Nanobody design against a phage SaV-like protein

The target is a SaV-like protein from an uncultured Caudovirales phage, possibly just one domain of it, and the binder is a nanobody. All structures and outcomes here are computed, and none has been checked by experiment.

Target sequence: MAHTMKLFKKTEWTKPFPEKLEKRVSRIPTAELEMWIDQSIYEVGRCLSGYTKSRDIFYLEEARVGAEALHAVVEELYKRSVK

Starting nanobody: QVQLVESGGGLVQPGGSLRLSCAASGFTFSDFRMYWVRQAPGKGPEWLSHMGPDGSDIKYTDSVKGRFTISRDNAKNTLYLQMNSLKPDDTAVYYCVARDVLRFPLEYWGQGTQVTVSS

Residues are numbered sequentially along each chain, with no antibody numbering scheme. The starting design rests against a largely helical surface. In CDR3, binder V101, L102 and F104 cover a mostly nonpolar patch that includes target L21, V25, W36, V65, G66 and A69. Charges flank this patch: binder D31 and D100 form salt bridges with target R24, and binder R99 with target E43 and E62. Binder Y35 hydrogen-bonds to target E62 and, with framework W47, leans against target F58.

Every mutation is made in the nanobody and compared with the parent, meaning the best design so far.

1. After F27M, predicted binding moves neither up nor down. In CDR1, F27 only grazes target W13, and methionine finds no steady partner. The pose shifts, with binder L106 replacing L102 against target W36. The aromatic ring apparently adds little, and the starting design remains the parent.

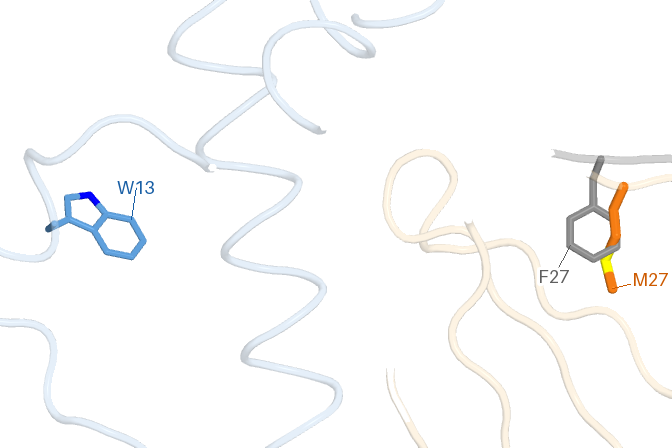
F27M near target W13, with the old side chain in gray, the new one in orange and target residues in blue. Here and below, any dashes link polar atoms that lie close in one sampled model; the text follows the consensus of the predictions, so the two can differ.

2. Under D100N, the modelled interface becomes weaker. D100, in CDR3, forms a salt bridge with target R24. Asparagine keeps nearly the same shape but lacks the charge, and the variant cannot be placed reliably on the target. This suggests that the charge itself matters, so aspartate stays.

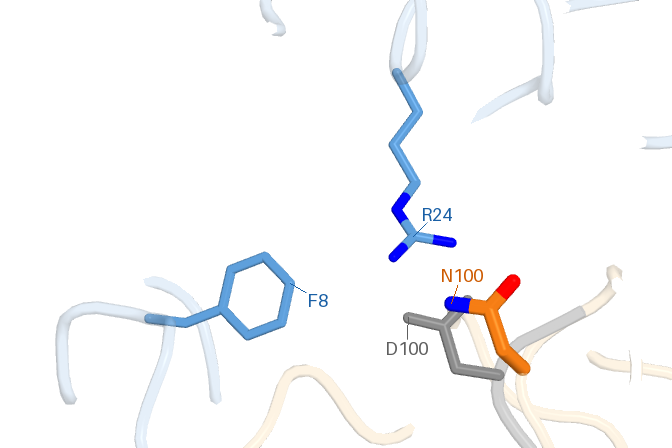
D100N laid onto the parent's pose, with target F8 and R24.

3. With D100L, predicted binding drops. Leucine can offer target R24 neither a charge nor a hydrogen bond, and the binding position is again uncertain. Polar and nonpolar replacements both fall short, which points to the lost salt bridge as the shared cause. The parent is unchanged.

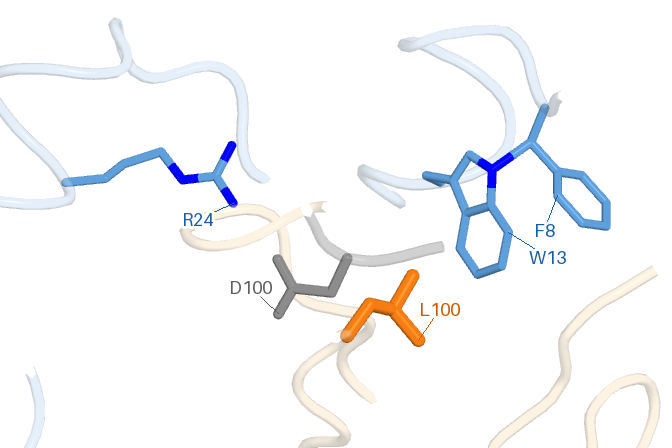
D100L with target F8, W13 and R24.

4. R33Y moves computed binding downward. R33, in CDR1, lies against target V65, near the acidic E61 and E62. Tyrosine replaces a flexible, positive side chain with a rigid, neutral ring, and no dependable pose emerges. Either charge or shape could be responsible, and arginine is retained.

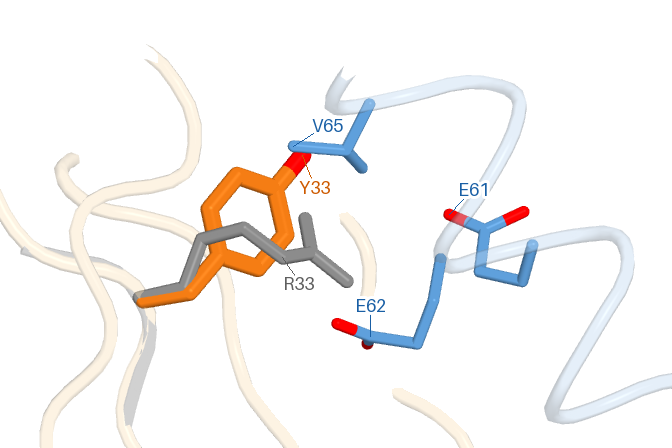
R33Y overlaid on the parent's pose, with target E61, E62 and V65.

5. Under D31L, the interface is predicted to weaken. D31, in CDR1, both rests against target R24 and forms a salt bridge with it. Leucine could supply contact but no opposite charge, and its placement is unresolved. R24 seems to favor acidic partners from both loops, and D31 stays.

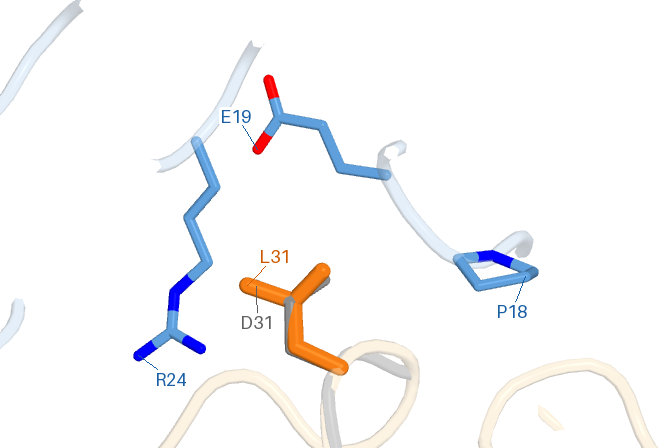
D31L laid onto the parent's pose, with target P18, E19 and R24.

6. With L102P, modelled binding rises. Leucine at this CDR3 position touches target L21, R24, V25, W36 and A69, while proline keeps L21, R24 and V25. The pose shifts: binder H50 meets target E62, binder R103 reaches target I28 and E32, and binder P105 leaves target E43. Proline is compact and restricts the backbone, so it may hold the loop in a shape that seats its neighbors better. L102P becomes the parent.

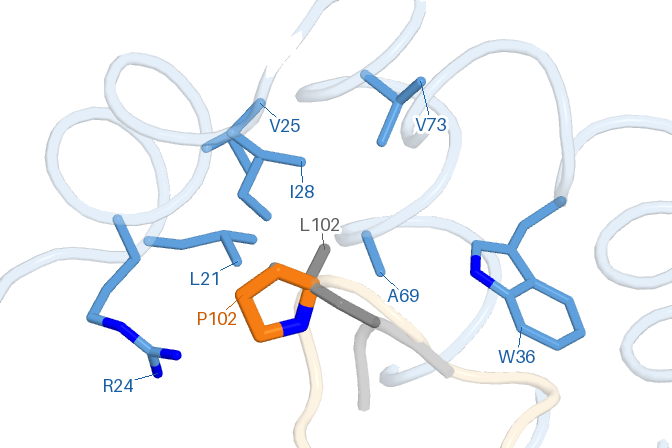
L102P with target L21, R24, V25, I28, W36, A69 and V73.

7. L106I leaves predicted binding about where it is. In the parent, CDR3 residue L106 lies against target W36, whereas isoleucine, which branches closer to the backbone, only brushes it. Close contact here seems to count for little. The parent keeps leucine.

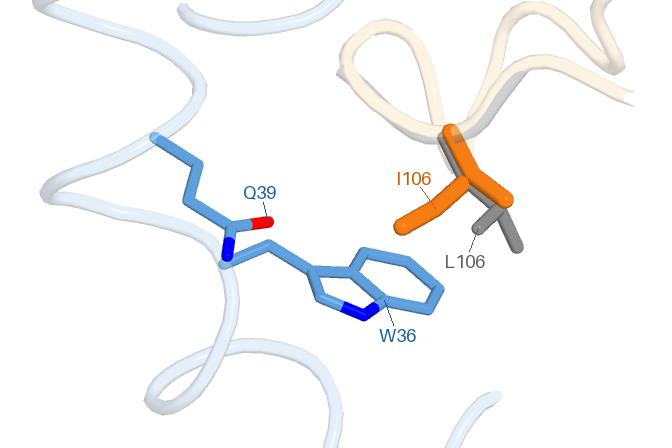
L106I with target W36 and Q39.

8. Under V101F, the computed interface becomes much weaker. V101 sits against the target helix at V65, and the phenylalanine variant has no trustworthy pose. Both side chains are hydrophobic, so the likely difficulty is fitting a large ring where the loop runs close to the helix. Valine stays.

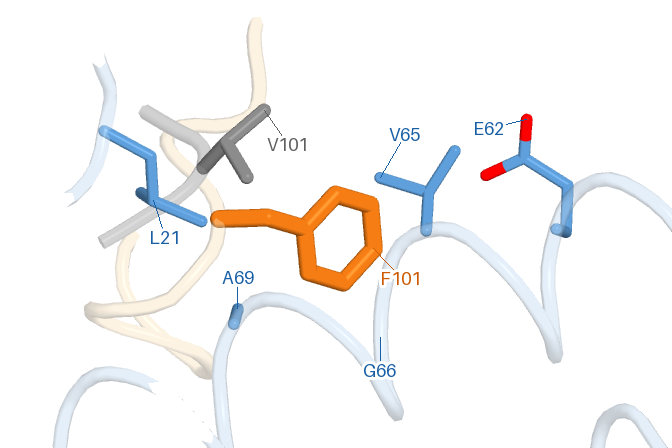
V101F overlaid on the parent's pose, with target L21, E62, V65, G66 and A69.

9. With P102W, predicted binding drops sharply. Proline nestles against target L21, R24 and V25, while the tryptophan variant finds no reliable placement. Tryptophan adds much bulk and removes the backbone restraint, and either change could unsettle the loop. The mutation is discarded.

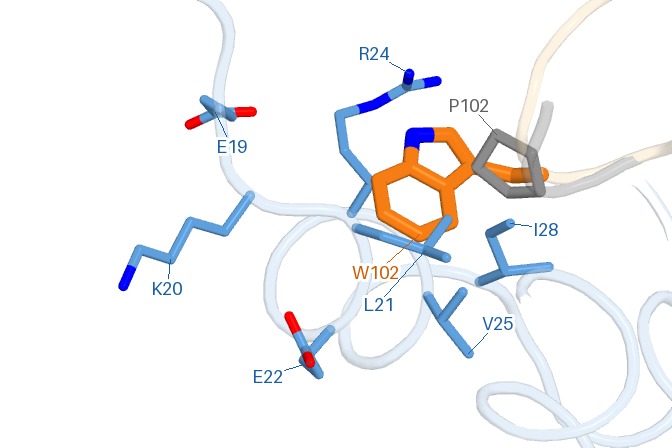
P102W laid onto the parent's pose, with target E19, K20, L21, E22, R24, V25 and I28.

10. Y35P moves modelled binding far downward. Y35, at the end of CDR1, touches target E62 and hydrogen-bonds to it. Proline can neither reach as far nor donate that bond, and the resulting pose is uncertain. It may also disturb the nanobody's own strand, so the loss cannot be assigned to the hydrogen bond alone. Tyrosine stays.

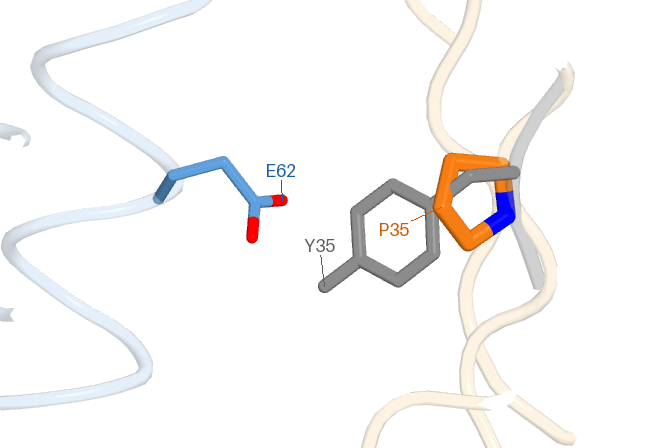
Y35P overlaid on the parent's pose, with target E62.

11. Under P102R, the interface is expected to become much weaker. A long, positive side chain replaces the proline beside target L21, V25 and the positive R24, and no convincing pose results. Repulsion may contribute, but neutral tryptophan also does badly. Taken with leucine, the series suggests a preference for a compact, backbone-restraining residue, and proline stays.

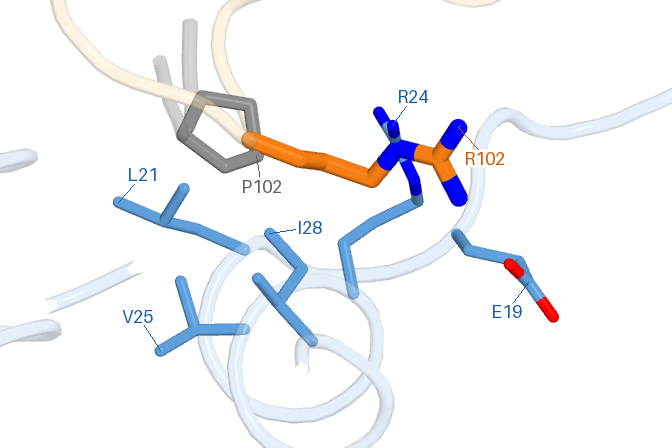
P102R laid onto the parent's pose, with target E19, L21, R24, V25 and I28.

12. With P105F, predicted binding holds roughly steady. Both side chains at this CDR3 position touch target W36, Q39 and S40. The pose shifts, so that binder F104 gains target V44 and C47, while binder H50 loses target E62 and binder K59 loses target E61. These gains and losses may offset each other, and the parent stands.

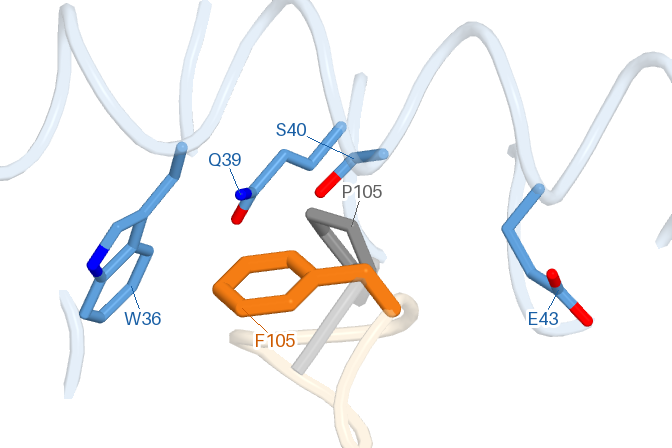
P105F with target W36, Q39, S40 and E43.

13. R99S sends computed binding steeply downward. In the parent, R99 of CDR3 forms a salt bridge with target E62, although it also sits near the positive target R46. Serine is too short and uncharged to replace that bridge, and the variant cannot be positioned with confidence. The attraction apparently outweighs the nearby repulsion, so arginine stays.

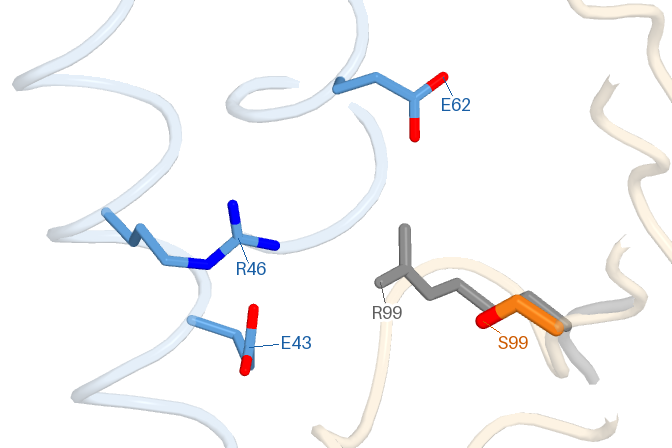
R99S overlaid on the parent's pose, with target E43, R46 and E62.

14. Under P105A, the predicted interface becomes much stronger. Alanine keeps proline's contacts with target W36 and Q39 but gives up S40. Its binder neighbor F104 now makes a backbone hydrogen bond to S40 and reaches target V44. Elsewhere, binder D54 gains a salt bridge with target K20, and binder R103 leaves target I28. A small side chain without proline's ring plausibly lets the loop settle against the helix, which bulky phenylalanine may not allow. The parent is now L102P+P105A.

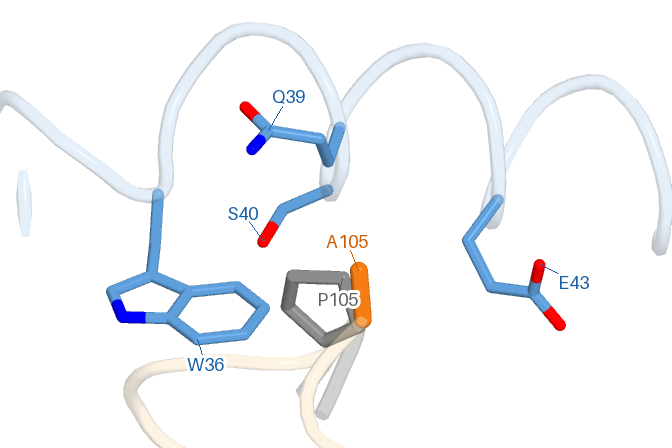
P105A with target W36, Q39, S40 and E43.

15. With E107I, modelled binding rises. E107, in CDR3, holds a negative charge close to target E43. Isoleucine makes only glancing contact there, so the benefit probably comes from removing repulsion more than from new packing. Binder D31 also gains a salt bridge with target R27. E107I is carried forward into the parent.

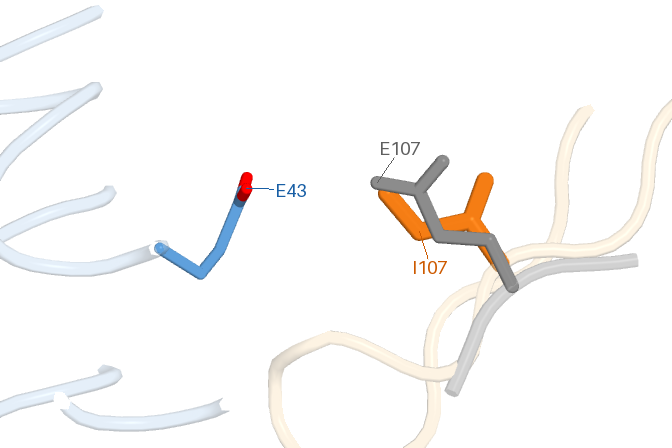
E107I beside target E43.

16. A105F moves predicted binding far downward. Phenylalanine touches target W36 and Q39 just as alanine does, but contacts change elsewhere. Binder P102 loses target V25 and I28 while gaining W36, binder D31 trades its salt bridge with target R27 for one with K20, and binder F104 gains target C47. The larger ring seems to pull the loop out of its preferred fit. This agrees with variant 12, since phenylalanine roughly matches proline and both trail alanine. Alanine stays.

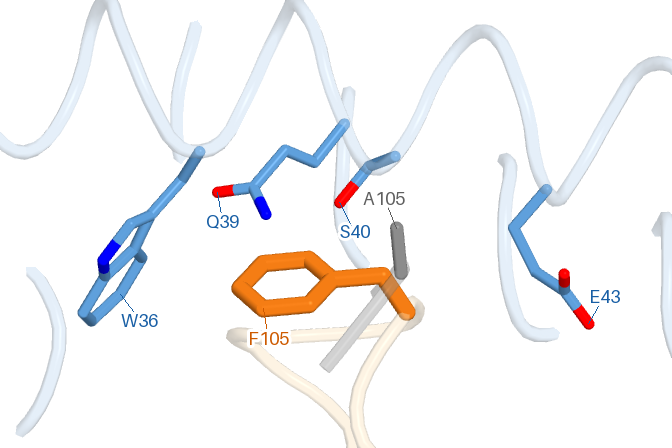
A105F with target W36, Q39, S40 and E43.

The best design overall is L102P+P105A+E107I. Its predicted binding is far better than that of the starting design, and its interface is modelled with confidence.

Final nanobody: QVQLVESGGGLVQPGGSLRLSCAASGFTFSDFRMYWVRQAPGKGPEWLSHMGPDGSDIKYTDSVKGRFTISRDNAKNTLYLQMNSLKPDDTAVYYCVARDVPRFALIYWGQGTQVTVSS

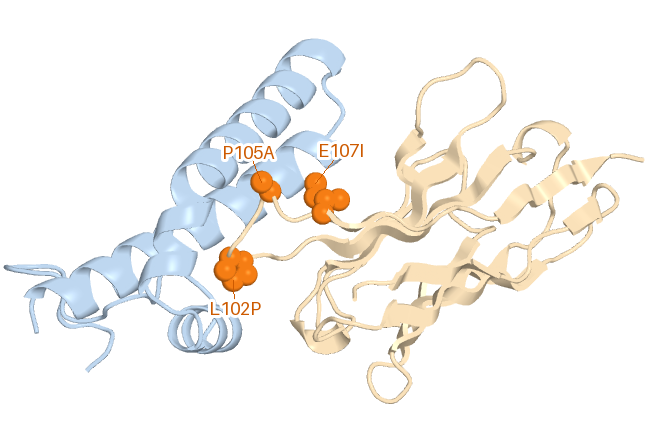
The whole final complex, with the target in pale blue, the binder in pale orange and the side chains that differ from the start as orange spheres.

For this target, the predictions favor a closely fitted CDR3 with compact residues at key positions. That means valine at binder 101 against target L21 and V65, proline at 102 against target L21, R24, V25 and I28, and alanine at 105 against target W36 and Q39. Binder F104 spreads across target S40, E43, V44, V65 and G66, and binder R103 pairs with target E32, although neither is tested by mutation.

Around this core, the predictions favor complementary charges. Binder D31 and D100 supply acids for target R24, with D31 also reaching R27. Binder R33 and R99 supply positive charges for target E62, with R99 also reaching E43, and binder Y35 adds a hydrogen bond to E62. Position 107 does better with neutral isoleucine than with glutamate, while 27 and 106 tolerate the conservative changes tried.

The changes to avoid, by these predictions, are bulky side chains at binder 101, 102 and 105, loss of charge at 31, 33, 99 or 100, proline at 35, and an acid beside target E43.